# Recognizing a Helix and Its Neighboring Strands in a GRF-Type Protein

A binder for this site on the Anisodus GRF-type domain-containing protein faces a mixed chemical problem. Tryptophan-bearing strands and polar loops adjoin a long helix whose surface runs from acidic through hydrophobic to basic.

Target sequence: MFQVSCSSQMRCYCGMIANQFTSTTTSNPGRKFFKCPKPKRSSCGYWQWEDEEYIESFAGELMSSLDTFKNVIANLKSERDKLKEEIGALKGINQAEMNKVLKMRVFMMISWALFVAASIMK

Starting minibinder, 67 residues in two helices: LKAAMRMLRSTLRFVQRILKMMEDSMPDVPGGENRARSERIMRLLRRIIRLIKELLAMLADLEASLN

The predicted pose of the binder on its target:
Amino acid sequence: MFQVSCSSQMRCYCGMIANQFTSTTTSNPGRKFFKCPKPKRSSCGYWQWEDEEYIESFAGELMSSLDTFKNVIANLKSERDKLKEEIGALKGINQAEMNKVLKMRVFMMISWALFVAASIMK
Amino acid sequence: LKAAMRMLRSTLRFVQRILKMMEDSMPDVPGGENRARSERIMRLLRRIIRLIKELLAMLADLEASLN
């Protein structure tokens, strides 16, 4: 049966569970890090900030989201270019079509005005 | 479009702050090998910053062409 292993602890290069410390330096006050549990003389030299795992995960997810967003923008630009080409082709026949569009818009405005006038006359 | 650009600018500032924090933290990291993960993360953040700037430019260009 598969089980999800919850690993919240870091291991040093020796394979031992690394100790967690809190920095007191002015550069990183209160920031936590992991270090090899062995004394300095026998230490493997393992050292890592606690929050870097979260930062790396955040950065990875953000990059993926931004790449997806970039693809969406690229698709919108392609569709815009296609529409611009269609509009350019239609300009050569546009006097009759503009008259039709203007008639439709005028008809809609007149219909709305008549509806309002009828409401007032009641 | 304007809302997306606002969100991207806020994200850009946030990522720049994280990158600055990591750059300021490098002197406290002992040994060169222990820095490898931090350096990889900083490179990724710089790529994200560049990508966000590119997206802002693309959105501004798209907005201009629609008006």
């Amino acid at each position: 049966m598969f089980q999800v292993s919850c690993s919240s602890q870091m291991r040093c290069y020796c394979g031992m569970i690394a100790n967690q410390f809190t920095s007191t330096t002015t550069s990183n006050p209160g920031r936590k890090f992991f270090k090899c549990p062995k004394p300095k003389r026998s230490s493997c030299g393992y050292w890592q900030w606690e929050d870097e795992e979260y930062i790396e995960s955040f950065a990875g997810e953000l990059m993926s989201s931004l790449d997806t967003f970039k693809n969406v923008i690229a698709n919108l630009k392609s569709e815009r270019d296609k529409l611009k080409e269609e509009i350019g082709a239609l300009k050569g026949i546009n006097q009759a079509e503009m008259n039709k569009v203007l008639k439709m818009r005028v008809f809609m405005m007149i219909s709305w005005a008549l509806f309002v006038a009828a409401s007032i006359m009641k | 479009l304007k809302a997306a650009m606002r969100m991207l600018r806020s994200t850009l500032r946030f990522v720049q702050r994280i990158l600055k924090m990591m750059e300021d933290s490098m002197p406290d990291v002992p040994g060169g090998e222990n820095r490898a993960r931090s350096e990889r993360i900083m490179r990724l953040l710089r790529r994200i910053i560049r990508l966000i700037k590119e997206l802002l430019a693309m959105l501004a260009d798209l907005e201009a062409s629609l008006n």

All structures and outcomes here are computed, and none has been checked by experiment. Each variant makes replacements in the incumbent, the best binder so far.

## The strands and the helical face

The first variant combines L8W, S25R, I41H and I48K. Binder Leu8 touches target Phe69, Ser25 meets target Arg31 and Trp49, Ile41 lies against target Glu52 and Glu56, and Ile48 covers target Ala59, Leu62 and Met63. Predicted binding moves sharply downward. No reliable complex emerges; a charge in Ile48's nonpolar site is one plausible cause.

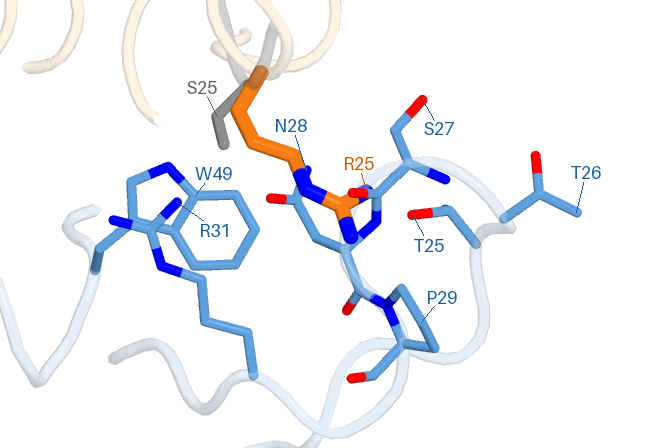
S25R, overlaid on the earlier pose near target Arg31 and Trp49, with the old side chain gray, the new orange and target residues blue. Only one of the repeated predictions is pictured each time, with dashes for its possible hydrogen bonds; the text follows the consensus of the predictions, so the two can differ.

P30Y and S65Q replace a proline resting on target Trp47 and a serine hydrogen-bonded to target Arg80. Of the two designs, the better predicted binder is the incumbent. The tyrosine still meets Trp47, but the glutamine only grazes Arg80, so the lost hydrogen bond may contribute.

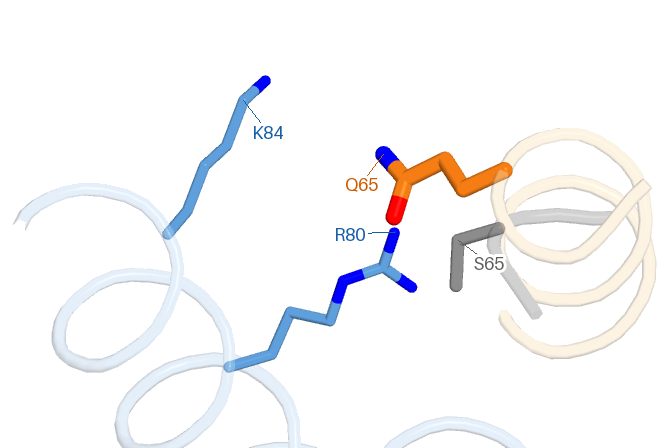
S65Q beside target Arg80 and Lys84.

R35K and S38L alter an arginine with no steady partner and a serine hydrogen-bonded to target Glu52. Modelled binding improves, and both are carried forward. Binder Lys35 stays free, while Leu38 lies against target Trp49 and Glu52. Added nonpolar contact is a likely, though unisolated, explanation.

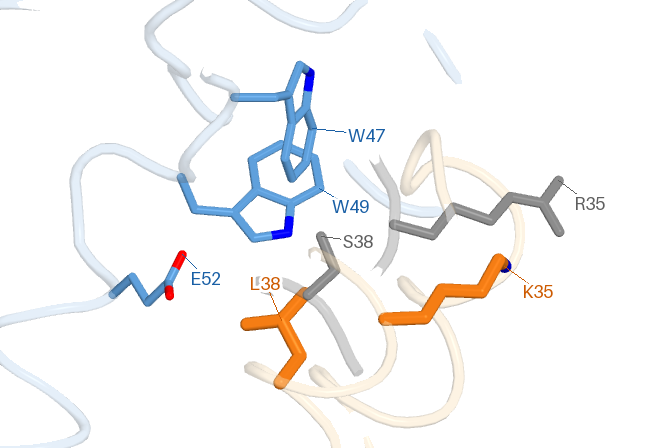
S38L and R35K with target Trp47, Trp49 and Glu52.

A3N and S25T change a noncontacting alanine and the serine bonded to target Arg31. Per the model, binding moves downward. Binder Asn3 finds no partner, and Thr25 exchanges the hydrogen bond for contact with target Asn28 and Trp49, apparently a poor trade.

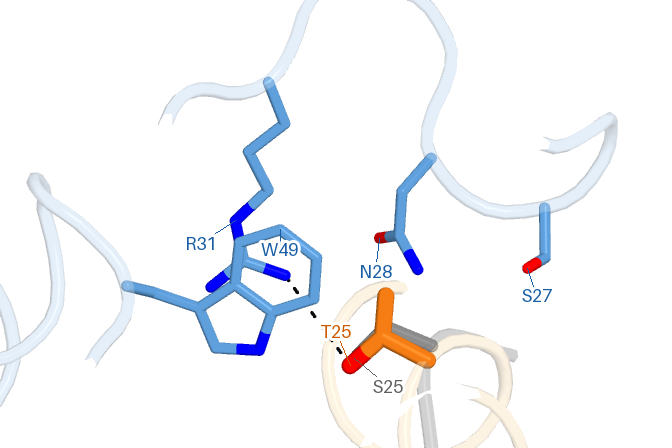
S25T among target Asn28, Arg31 and Trp49.

P30T and I48F replace the proline on target Trp47 and the isoleucine over target Ala59, Leu62 and Met63. The incumbent is by far the better predicted binder. The variant cannot be placed reliably, perhaps because the ring crowds the helix or the loop loses proline's rigidity.

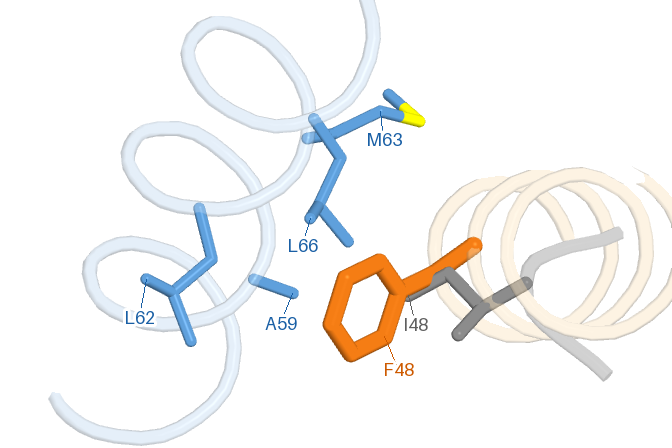
I48F with target Ala59, Leu62, Met63 and Leu66.

A4L and P30F enlarge an alanine grazing target Phe69 and the proline on target Trp47. Computed binding suffers. Both new side chains rest on those same partners, so contacts do not explain the decline; proline may matter for loop shape.

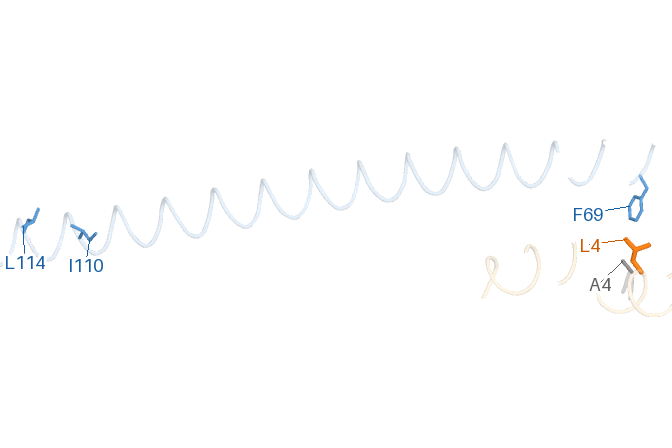
A4L near target Phe69, Ile110 and Leu114.

## The middle of the helix and the polar loops

T11I and L44R replace a threonine touching target Leu62 and a leucine touching target Ala59 and Met63. Predicted binding moves neither up nor down, and the incumbent stays. The isoleucine keeps Leu62 and the arginine keeps only Ala59, suggesting tolerant positions.

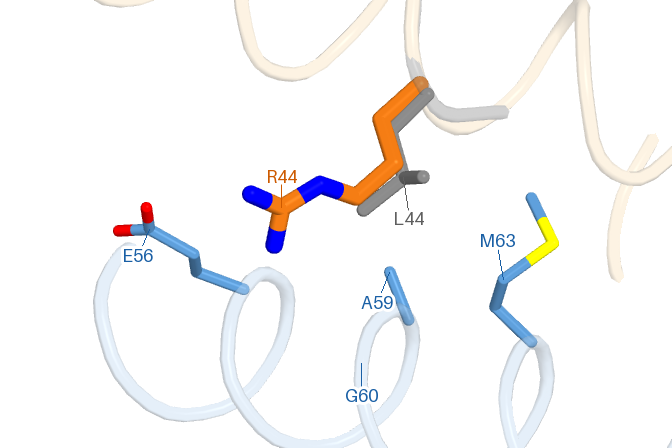
L44R near target Glu56, Ala59 and Met63.

I18R and E54W change an isoleucine against target Ile55 and Phe58 and a glutamate paired with target Lys70. The model prefers the incumbent. Binder Arg18 forms a salt bridge with target Asp51, and Trp54 leans on target Lys70. The new ion pair probably fails to repay the old one and the lost hydrophobic contact.

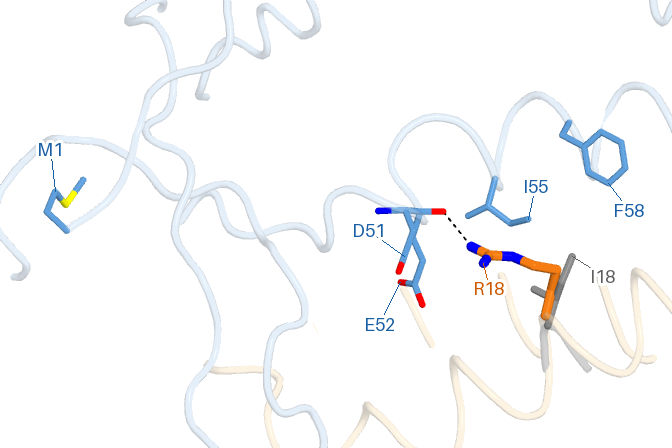
I18R with target Asp51, Ile55 and Phe58.

D28K and I41V replace an aspartate hydrogen-bonded to target Thr25 and Asn28 and the isoleucine against target Glu52 and Glu56. Expected binding suffers badly. No trustworthy pose remains, possibly because lysine cannot accept hydrogen bonds as aspartate does.

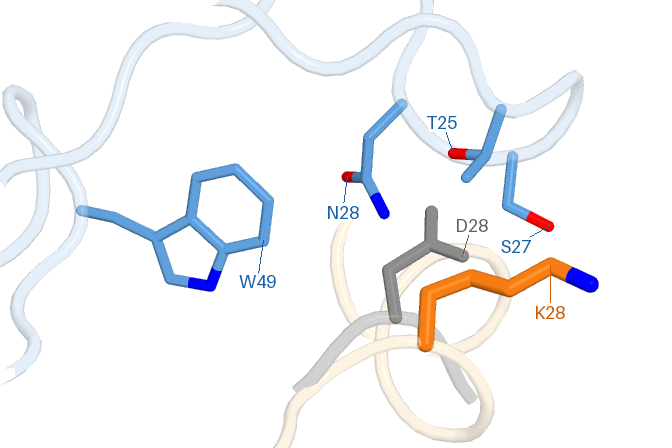
D28K beside target Thr25, Ser27 and Asn28.

D24E, N34R, L38D and L45D come together. Binder Asp24 and Leu45 graze target Ser27 and Ala59, respectively; Asn34 touches target Trp47, and Leu38 target Trp49 and Glu52. Modelled binding falls steeply. With no dependable structure, repulsion between binder Asp38 and target Glu52 is only one candidate cause.

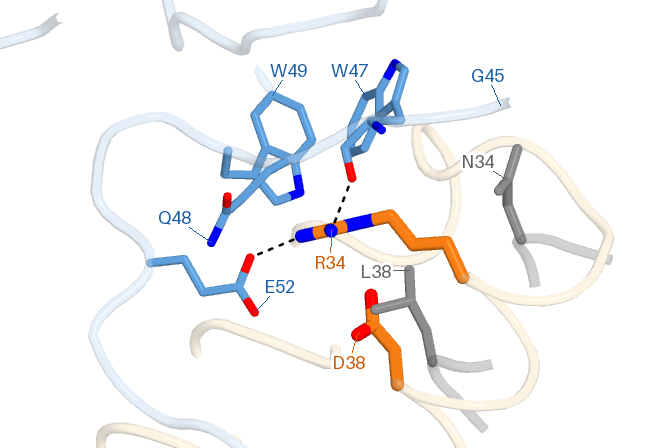
N34R and L38D with target Trp47, Trp49 and Glu52.

## The basic and acidic stretches

L55Y and M58Y replace a leucine against target Leu66 and Lys70 and a methionine against target Lys70 and Ile73. The better predicted binder is the incumbent. Binder Tyr55 reaches target Phe69 and hydrogen-bonds to the target Leu66 backbone, but Tyr58 keeps only target Ile73, and binder Glu54 loses its salt bridge. The rings may displace target Lys70.

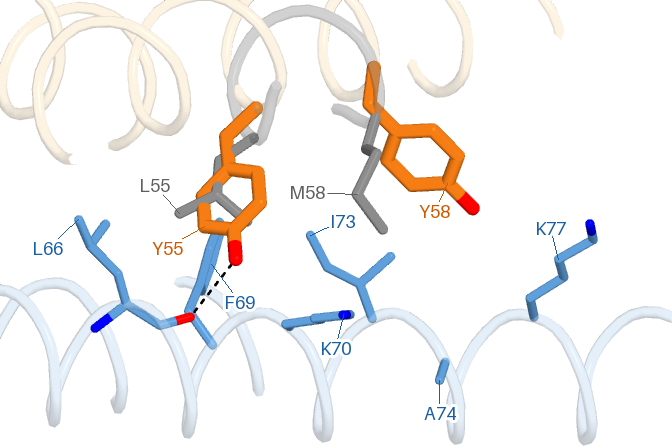
L55Y and M58Y along target Leu66, Phe69, Lys70 and Ile73.

The next variant carries L38F, L55T, D61T and L62M. Binder Leu38 touches target Trp49 and Glu52, Leu55 touches target Leu66 and Lys70, Asp61 pairs with target Lys77, and Leu62 skims target Lys77 and Arg80. Computed binding suffers. The phenylalanine keeps its partners and the methionine meets target Leu76, but binder Thr55 touches only target Phe69 and Thr61 nothing steadily. Thinner packing and the lost salt bridge could both matter.

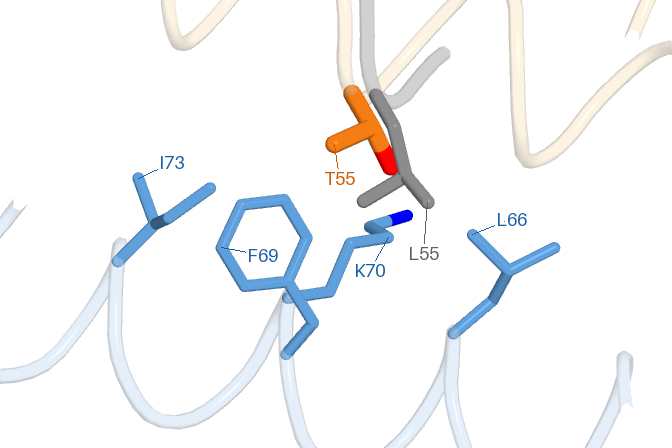
L55T with target Leu66, Phe69 and Lys70.

E33R and I41R replace an unpartnered glutamate and the isoleucine against target Glu52 and Glu56. Per the model, binding moves upward, and both are kept. Binder Arg41 preserves the packing and adds salt bridges to target Glu52, Glu53 and Glu56, while Arg33 rests on target Tyr13 and binder Asn34 gains hydrogen bonds. Charge complementarity probably helps, though the arginines are not tested separately.

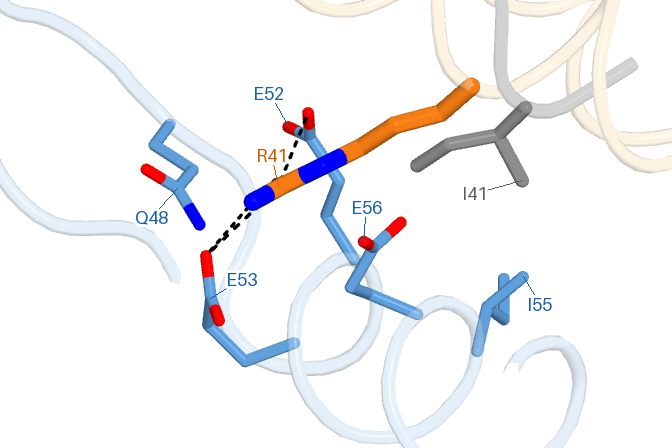
I41R among target Glu52, Glu53 and Glu56.

F14T and S65D change a phenylalanine on target Phe58 and the serine bonded to target Arg80. Neither design is clearly the better predicted binder, so the incumbent stays. The threonine loses contact, while the aspartate pairs with target Arg80 and Lys84; the effects may cancel.

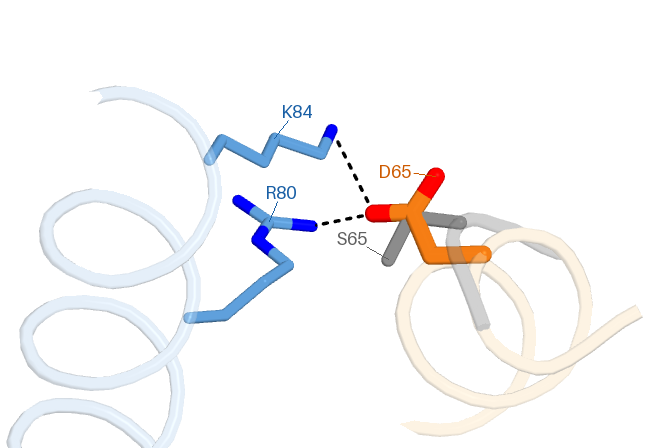
S65D beside target Arg80 and Lys84.

S10A, L44G, L55I and E63D follow. Binder Ser10 and Glu63 lack steady partners, Leu44 touches target Ala59, and Leu55 touches target Leu66, Lys70 and Ile73. Modelled binding improves, and all four are kept. Binder Ala10 and Asp63 remain free, Gly44 skims target Met63, Ile55 trades target Ile73 for Phe69, and Met58 gains target Ala74. The helices may seat better, but no single replacement can be credited.

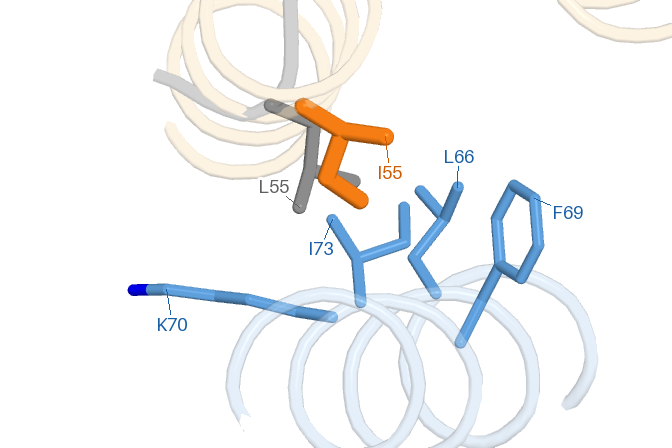
L55I with target Leu66, Phe69, Lys70 and Ile73.

## The junction of strands and helix, and its flanks

R37W, G44A, L51F and L62Y are combined. Binder Arg37 hydrogen-bonds to target Tyr13 and the Trp47 backbone and pairs with target Glu52. The glycine skims target Met63, and the leucines touch target Leu66 and, farther along, Lys77 and Arg80. Predicted binding drops sharply. No convincing complex forms; loss of the arginine's network and added bulk are both plausible causes.

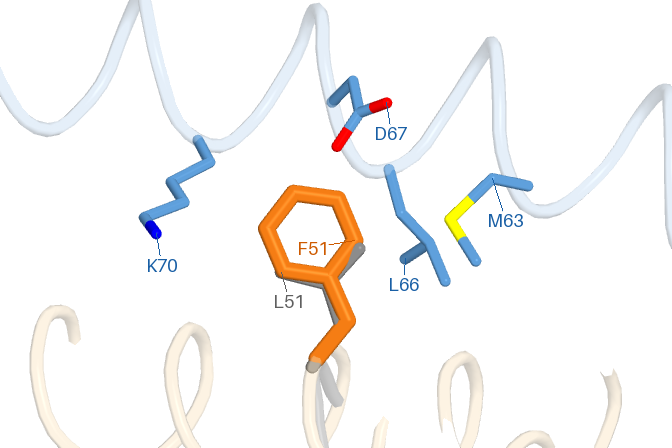
L51F, overlaid on the earlier pose, near target Met63, Leu66 and Lys70.

R37M and I52D replace that same arginine and an isoleucine on target Leu66. The incumbent is the better modelled binder. The methionine holds no steady contact and the aspartate scarcely reaches Leu66, suggesting both polar and hydrophobic losses.

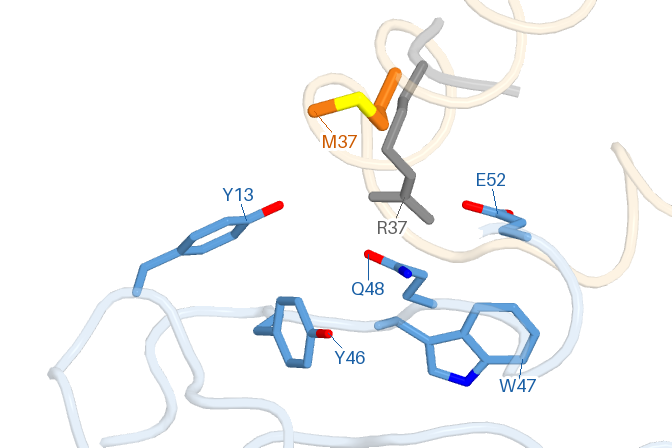
R37M with target Tyr13, Trp47 and Glu52.

D28I and L59V alter an aspartate now hydrogen-bonded to target Ser27 and Asn28 and a leucine on target Phe69 and Ile73. Computed binding is essentially unaffected, and neither is kept. The valine retains both partners while the isoleucine only brushes the target, so those hydrogen bonds appear dispensable here. Any harm from D28K may therefore owe more to its positive charge.

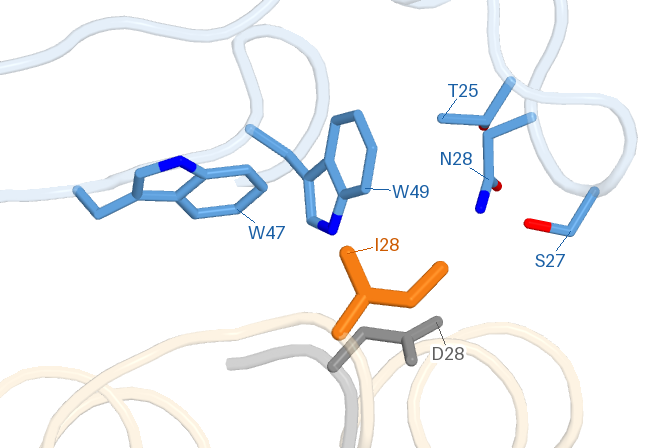
D28I near target Ser27, Asn28, Trp47 and Trp49.

R37I, I48R, E54R and S65R replace the networked arginine, the isoleucine over target Ala59, Leu62 and Met63, and the partners of target Lys70 and Arg80. Per the model, binding moves far downward. No reliable pose results; likely liabilities include buried charge, the lost network and arginines facing basic residues.

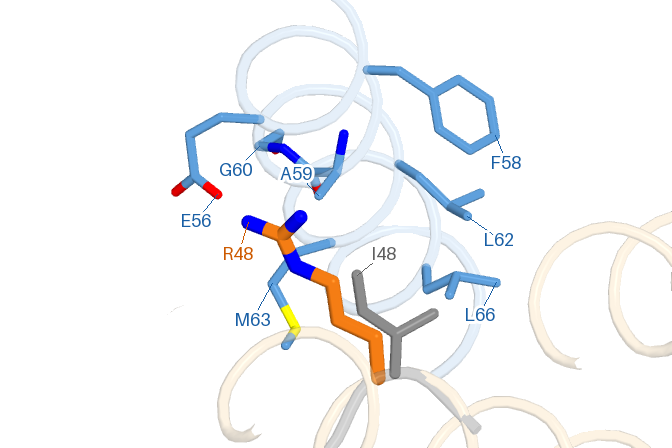
I48R, overlaid on the earlier pose, with target Ala59, Leu62 and Met63.

## The whole interface

The best design carries S10A, E33R, R35K, S38L, I41R, L44G, L55I and E63D. It is predicted to bind far better than the starting design, through a confidently modelled interface.

Final sequence: LKAAMRMLRATLRFVQRILKMMEDSMPDVPGGRNKARLERRMRGLRRIIRLIKEILAMLADLDASLN

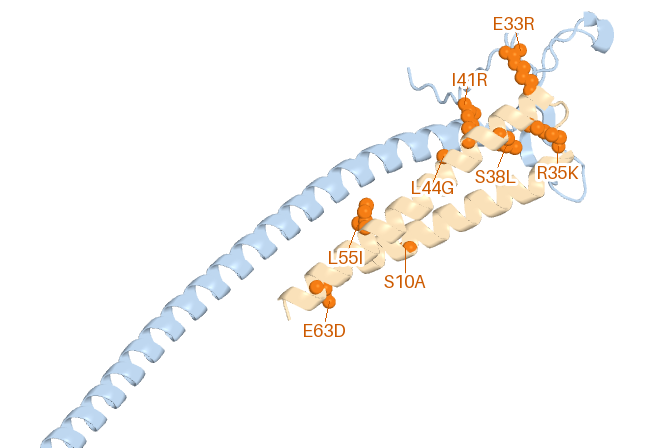
The final complex, with the target pale blue, the binder pale orange and side chains that differ from the start as orange spheres.

The predictions favor a binder that follows the target's changing chemistry. Near the strands and acidic stretch, they favor arginines at binder positions 33, 37 and 41, a hydrogen-bonding Ser25 and Asn34, Leu38, and Pro30 against target Trp47. Along the hydrophobic face, they favor aliphatic side chains at binder positions 18, 48, 51, 52, 55, 58 and 59. Opposite the basic stretch, they favor acidic or small polar groups at 54, 61 and 65.

Binder positions 11 and 44 appear tolerant. Because replacements always come in groups, the cautions remain inferences: the predictions disfavor charge or an aromatic ring at 48, charge at 18 or 52, tyrosines at 55 and 58, like charges facing each other, and the loss of binder Pro30 or Arg37.